Client: Which surface of the target does the binder cover?

Consultant: A stretch of helix and several neighbouring loops on the bacterial UPF0310 protein H0X25_07715, where nonpolar side chains mix with histidines and positive charges. The structures and the changes in binding all come from computation, not measurement.

Client: The target's sequence is: MRSYWVGVASREHVLAAVSGGFCQLNHGKEAPLKRMQPGDRLVYYSPREAMRGGESVQAFTAIGEILDRAARQGPEVKGFSPFRRDVQYFNAREAPIKPLLPHLSFAHGTASWGQVLRRGTFRIERGDYQLIAQAMQVFGESD

The starting minibinder, with 64 residues, is: SELKEEIIEFLSSLALMAGNEEAIAAIARQGRELMRENGLKPDLSKPVEESFAEVIALIEKEEQ

A model of the two together, with the target as the first chain:
Amino acid sequence: MRSYWVGVASREHVLAAVSGGFCQLNHGKEAPLKRMQPGDRLVYYSPREAMRGGESVQAFTAIGEILDRAARQGPEVKGFSPFRRDVQYFNAREAPIKPLLPHLSFAHGTASWGQVLRRGTFRIERGDYQLIAQAMQVFGESD
Amino acid sequence: SELKEEIIEFLSSLALMAGNEEAIAAIARQGRELMRENGLKPDLSKPVEESFAEVIALIEKEEQ
Repeated sequence: MRSYWVGVASREHVLAAVSGGFCQLNHGKEAPLKRMQPGDRLVYYSPREAMRGGESVQAFTAIGEILDRAARQGPEVKGFSPFRRDVQYFNAREAPIKPLLPHLSFAHGTASWGQVLRRGTFRIERGDYQLIAQAMQVFGESD
Repeated sequence: SELKEEIIEFLSSLALMAGNEEAIAAIARQGRELMRENGLKPDLSKPVEESFAEVIALIEKEEQ
């Protein structure tokens, strides 16, 4: 059965990951990537343009499919080497989260949706994924 | 430690933005500001990732 995931990263981090054809989650941790199976879906949410500071974005910024390759490490920086997983990204438009909030099951209740997003990576229901994919203009993904 | 987790975020960002000199410079400025906010004195004569590694090593030594 296919799982659907949200990952949280700044817009500029998401753009770099999309350009490289991979995802990096929870600051490069392996564990969230190992939970994903080939064919799973990932949607990136970006609160801001950059990791610290920068313009507010508050939108879903990328969407794709987890490929059938194991998690692998990226370039090392002074003994730190983040884990990555290959992703086939779909042609999509960014979609603001706020119009979707009343309809997303993981975001029920006005004050709690920000707390859910602080988890960095989390599983969502198929219905939530379909709403996000539709808002991002990724058609034919409902199945 | 919160500082350790924040430094790891900067290291992850550096690895992700490798080859993007403008992004790396911005990360360096922000990371050094974080160090100053935490009472540390960044050594500007070395690459910022070296400073990040030193801070993590110090934190890990104190956690033992």

I'll call the best design so far the template. What about the mutation S13T? The binder's Ser13, in helix 1, hydrogen-bonds to the target's His13 and lies against its Met51.

Consultant: The modelled interface deteriorates, and the mutant cannot be placed reliably. Threonine keeps the hydroxyl, but its branched shape may fit poorly here.

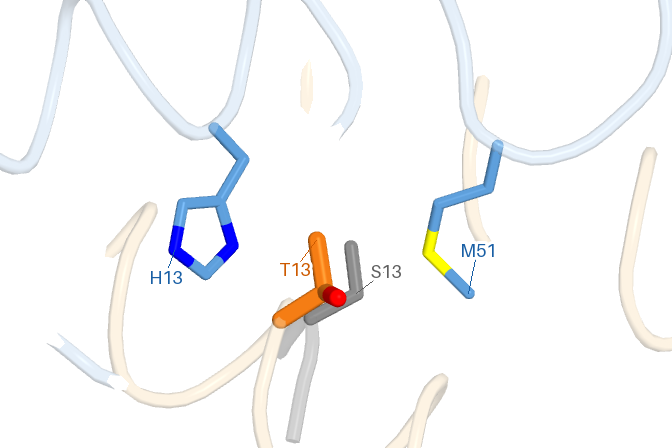
S13T near the target's His13 and Met51, with the old side chain gray, the new one orange and target residues blue. Here and below, any dashes link polar atoms that lie close in one sampled model; the discussion ignores those that don't recur across predictions.

Client: And E49I? Glu49, in the binder's helix 3, rests against the target's Val77 and Lys78.

Consultant: This mutation makes the modelled interface deteriorate, leaving the binding position uncertain. Isoleucine removes a negative charge that may complement the lysine.

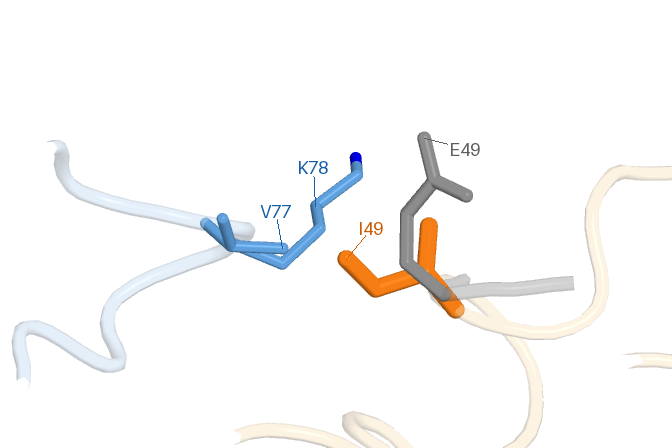
E49I beside the target's Val77 and Lys78.

Client: What if that glutamate, next to the same two target residues, becomes aspartate, E49D?

Consultant: The modelled interface deteriorates again, with no dependable placement. Aspartate is also negative but one carbon shorter, so reach probably matters too.

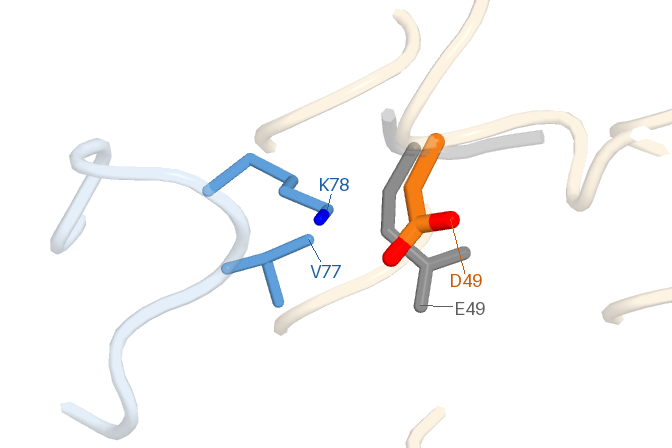
E49D with the target's Val77 and Lys78.

Client: In the binder's helix 1, Leu14 touches the target's Val77. What does L14V do?

Consultant: It causes the modelled interface to deteriorate, and how the mutant sits is unclear. Valine may be too short to reach Val77, and it is less comfortable in a helix.

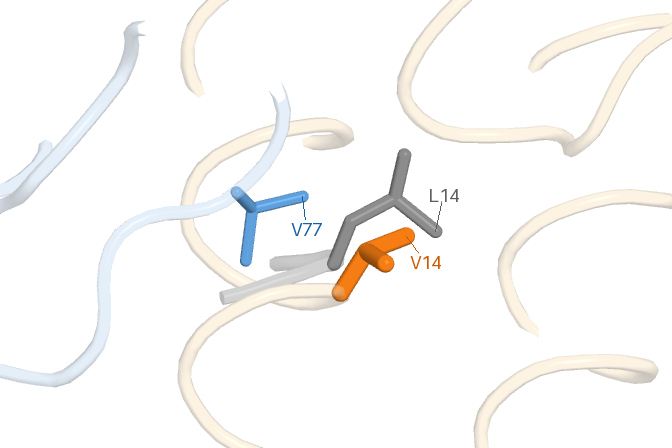
L14V near the target's Val77.

Client: How about E49R, at the binder glutamate bordering the target's Val77 and Lys78?

Consultant: The modelled interface deteriorates sharply. No trustworthy arrangement emerges, but a positive arginine could well repel Lys78.

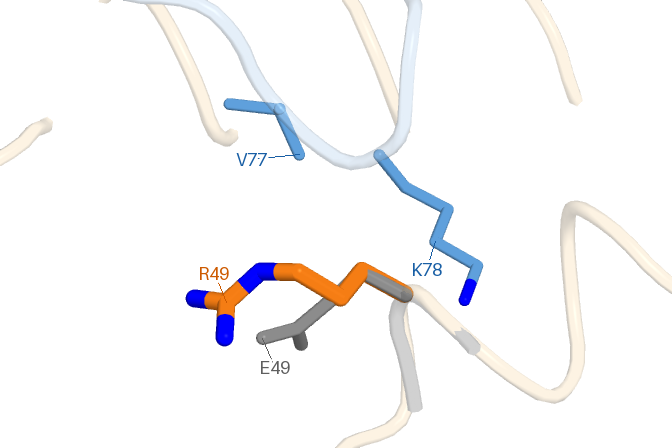
E49R next to the target's Val77 and Lys78.

Client: The binder's Ile7, in helix 1, has no lasting contact with the target. What happens with I7F?

Consultant: The modelled interface deteriorates and the docking becomes uncertain. Target contacts don't explain this; the larger ring might disturb the binder's own core.

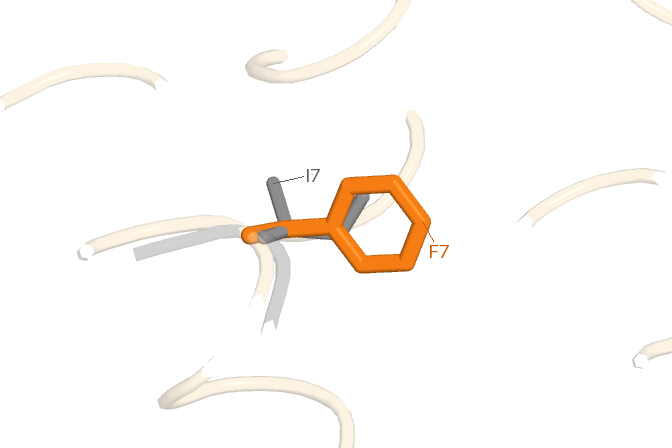
I7F, with no target residue near enough to draw.

Client: And E9L? Glu9, in the binder's helix 1, hydrogen-bonds to the target's His27 and leans on both His27 and Met51.

Consultant: With leucine, the modelled interface deteriorates, and the complex is poorly defined. A hydrocarbon side chain cannot make that hydrogen bond, which may be the cost.

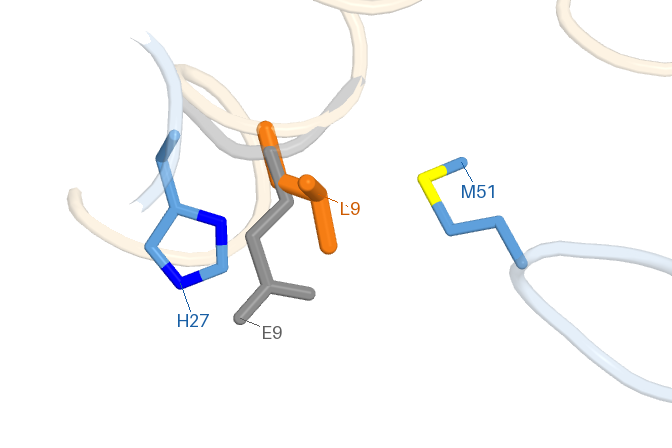
E9L by the target's His27 and Met51.

Client: What about A53K, where the binder's helix 3 alanine meets the target's Lys78?

Consultant: There is a large deterioration in the modelled interface, with no reliable fit. A long, positive side chain probably crowds the loop and repels its lysine.

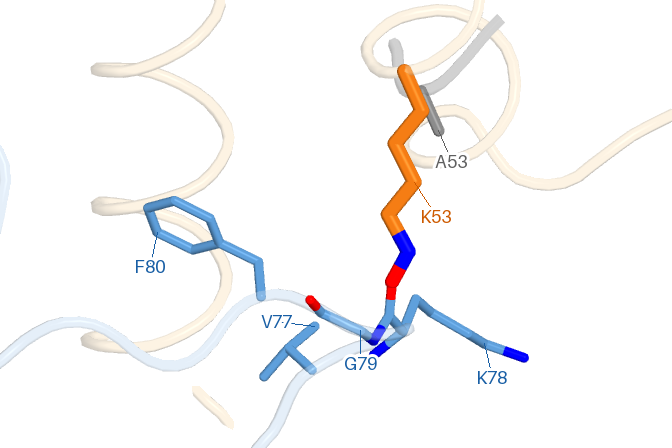
A53K facing the target's Val77, Lys78, Gly79 and Phe80.

Client: How does S13A fare, at the binder serine that bonds to the target's His13 and touches Met51?

Consultant: The modelled interface deteriorates, and the mutant's position is in doubt. Alanine is small but lacks the hydroxyl, so the hydrogen bond likely counts.

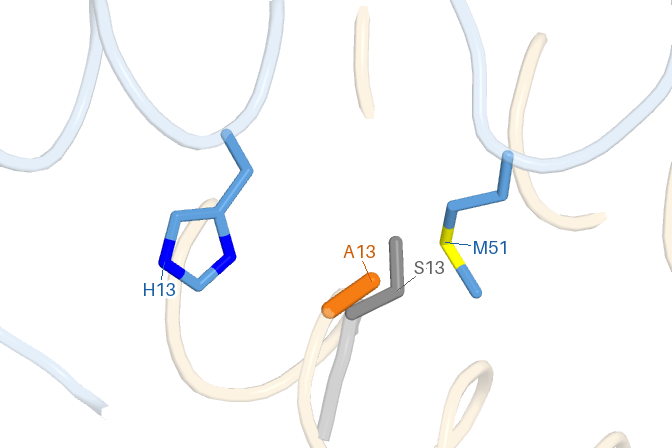
S13A near the target's His13 and Met51.

Client: And L14M, at the binder leucine resting on the target's Val77?

Consultant: The modelled interface improves, so this mutant becomes the template. Met14 still touches Val77, while the binder's Glu9 loses contact with the target's Met51. The contacts don't explain the gain, though a long, flexible side chain may settle in more easily than leucine or valine.

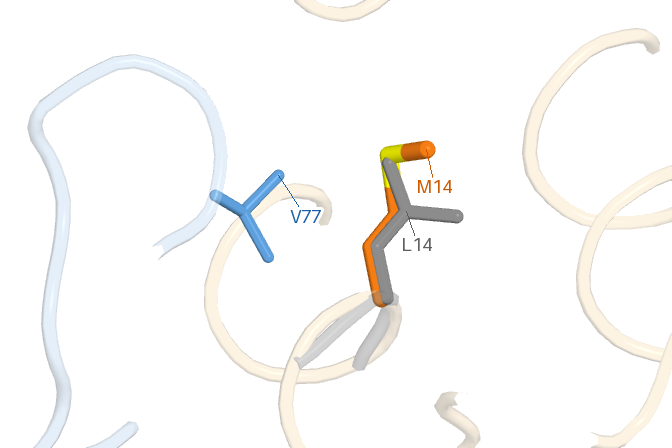
L14M beside the target's Val77.

Client: The binder's Leu16, in helix 1, nestles among the target's His13, Ala16, Phe22 and Gln24. What does L16Q do?

Consultant: The modelled interface deteriorates severely, and no placement is convincing. A polar amide is probably a poor match for this largely nonpolar spot.

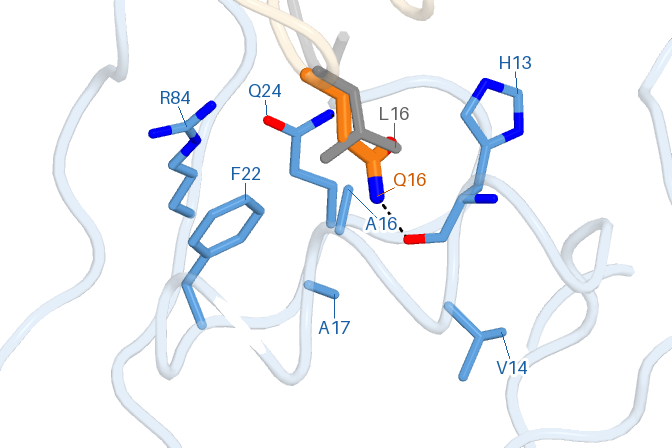
L16Q among the target's His13, Val14, Ala16, Ala17, Phe22, Gln24 and Arg84.

Client: What about F10V? Phe10, in the binder's helix 1, lies against the target's Met51 and Arg52.

Consultant: Here the modelled interface deteriorates greatly, without a clear bound arrangement. Valine likely cannot replace the flat surface that the ring offers those long side chains.

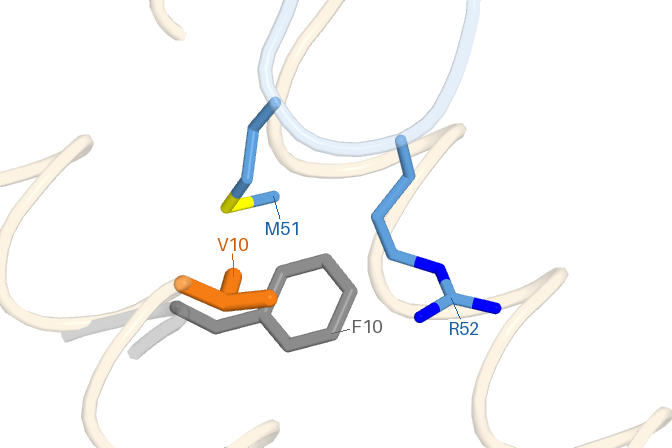
F10V with the target's Met51 and Arg52.

Client: And F10W, with the same target neighbours?

Consultant: Again the modelled interface deteriorates steeply, and the placement is unreliable. Tryptophan is aromatic but bulkier, so the site seems to need something close to phenylalanine's size and shape.

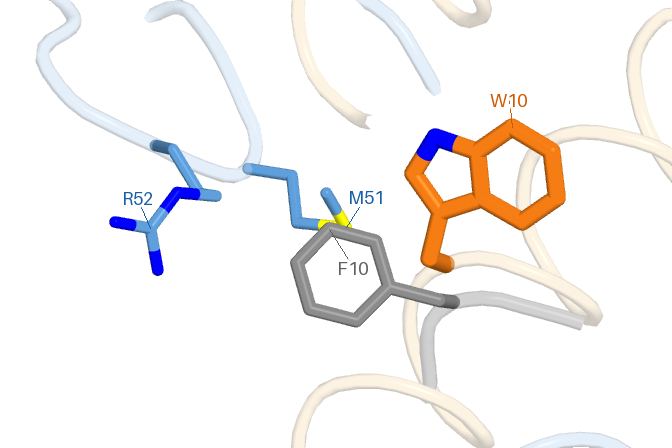
F10W next to the target's Met51 and Arg52.

Client: What does S13V do to the binder serine between the target's His13, its hydrogen-bond partner, and Met51?

Consultant: The modelled interface deteriorates. Val13 keeps the Met51 contact but loses the hydrogen bond. The binder's Met17 shifts from the target's His13 to Glu12, and its Glu9 gains a hydrogen bond to His27 and contact with Met51. Taken with threonine and alanine, this suggests the position needs a hydroxyl on a small, unbranched side chain.

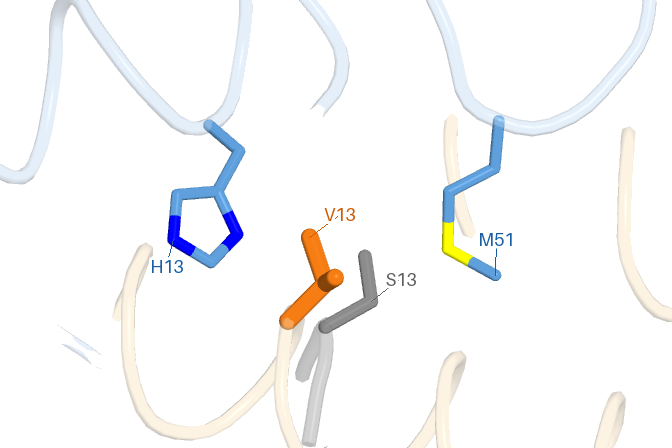
S13V by the target's His13 and Met51.

Client: And S12E? The binder's Ser12, in helix 1, hydrogen-bonds to the target's Gln24 and the backbone of His27, and touches His27 and Phe80.

Consultant: The modelled interface deteriorates markedly. Glu12 keeps those contacts except the backbone bond. The binder's Ser13 also leaves the target's Met51, while its Met17 picks up the target's Glu12. A long, charged side chain probably cannot tuck against the backbone as serine does.

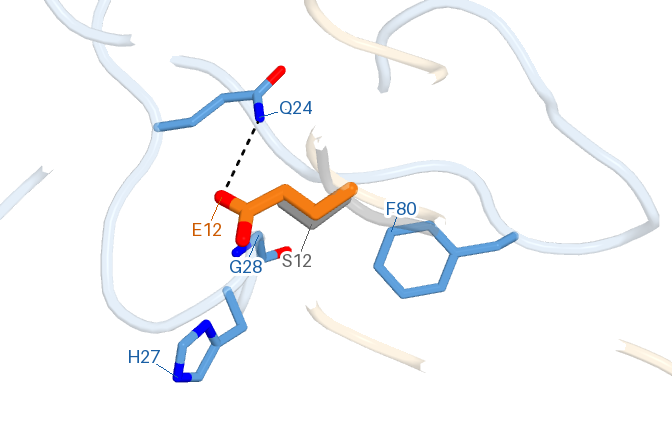
S12E among the target's Gln24, His27, Gly28 and Phe80.

Client: What about E49W, at the binder glutamate alongside the target's Val77 and Lys78?

Consultant: It brings a heavy deterioration of the modelled interface, and the binding position is unresolved. Tryptophan adds bulk and removes the charge. With the other replacements here, that points to glutamate's length and charge working together.

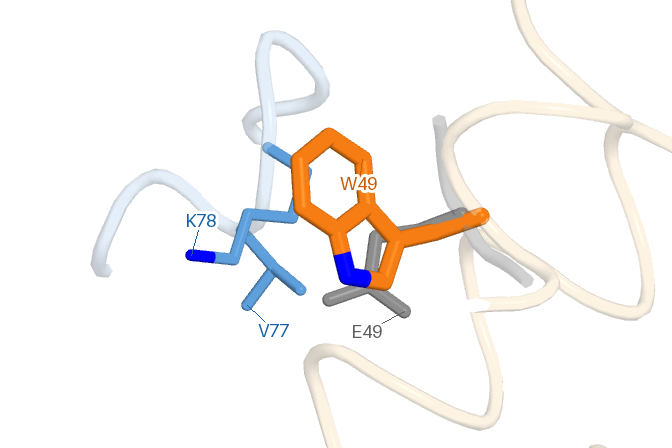
E49W near the target's Val77 and Lys78.

Client: And A15I? The binder's Ala15, in helix 1, touches the target's Pro82, and its backbone hydrogen-bonds to Arg84.

Consultant: The modelled interface improves greatly, and this mutant, which retains Met14, becomes the template. Ile15 contacts the target's Pro75, Val77, Phe80 and Pro82, though the Arg84 bond is gone. It probably fills a hydrophobic hollow that alanine leaves mostly empty. Elsewhere, the binder's Glu5 gains a salt bridge to Lys29, its Glu9 meets Met51 and its Met17 meets Glu12, while its Met14 lets go of Val77.

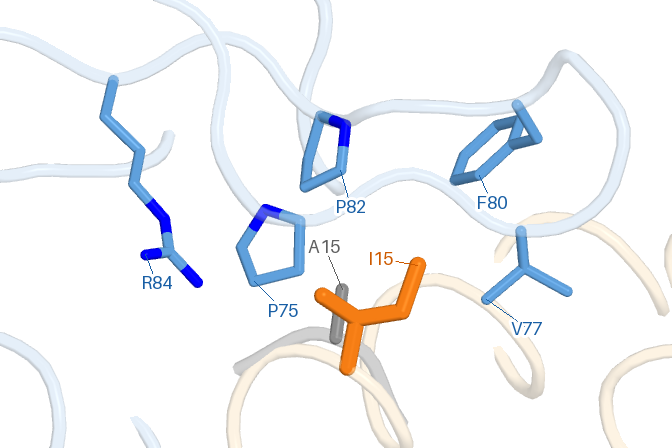
A15I among the target's Pro75, Val77, Phe80, Pro82 and Arg84.

Client: What happens with M17Y? The binder's Met17, in helix 1, rests on the target's Glu12 and His13.

Consultant: The modelled interface deteriorates substantially, with no credible placement. A rigid ring may be unable to follow the surface as methionine does.

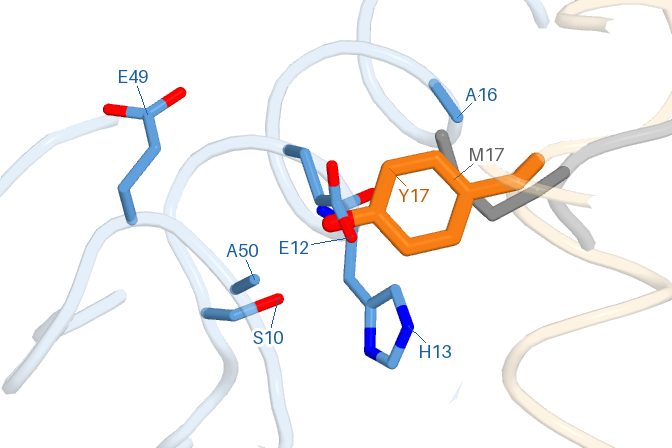
M17Y laid onto the template's pose, near the target's Ser10, Glu12, His13, Ala16, Glu49 and Ala50.

Client: Which design is best overall?

Consultant: The one carrying L14M and A15I. Its interface is predicted with confidence and is much improved over the start.

Its sequence is: SELKEEIIEFLSSMILMAGNEEAIAAIARQGRELMRENGLKPDLSKPVEESFAEVIALIEKEEQ

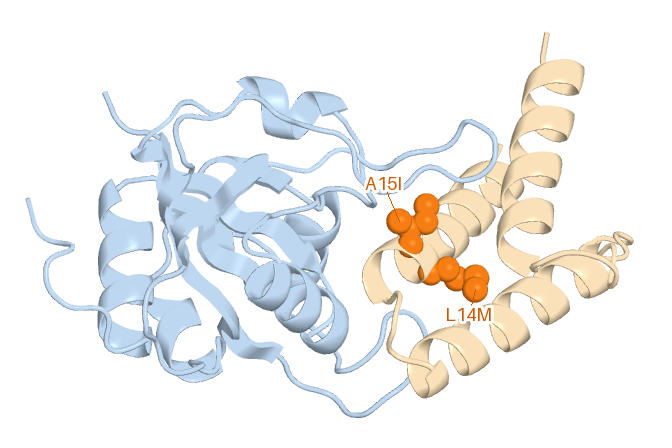
The final complex, with the target pale blue, the binder pale orange and the changed side chains as orange spheres.

Client: So what does this target want from a binder?

Consultant: The predictions favor a helix that lays well-fitted hydrophobic side chains across the site: the binder's Ile15 against the target's Pro75, Val77, Phe80 and Pro82, its Leu16 by Phe22, and its Phe10 on Met51 and Arg52. Methionine is preferred at binder positions 14 and 17, and serine at 12 and 13, where it hydrogen-bonds to the target's Gln24, His27 and His13.

Around these, they favor keeping the binder's Glu9 near the target's His27 and Arg52, and its Glu49 and small Ala53 by the Val77 and Lys78 loop. Binder glutamates 5, 6 and 54 form modelled salt bridges with Lys29, Arg52 and Lys78, though no mutant tests them.

The predictions argue against positive charges near the target's Lys78, a polar residue at binder position 16, replacing either serine, and bulkier rings at binder positions 7, 10, 17 or 49.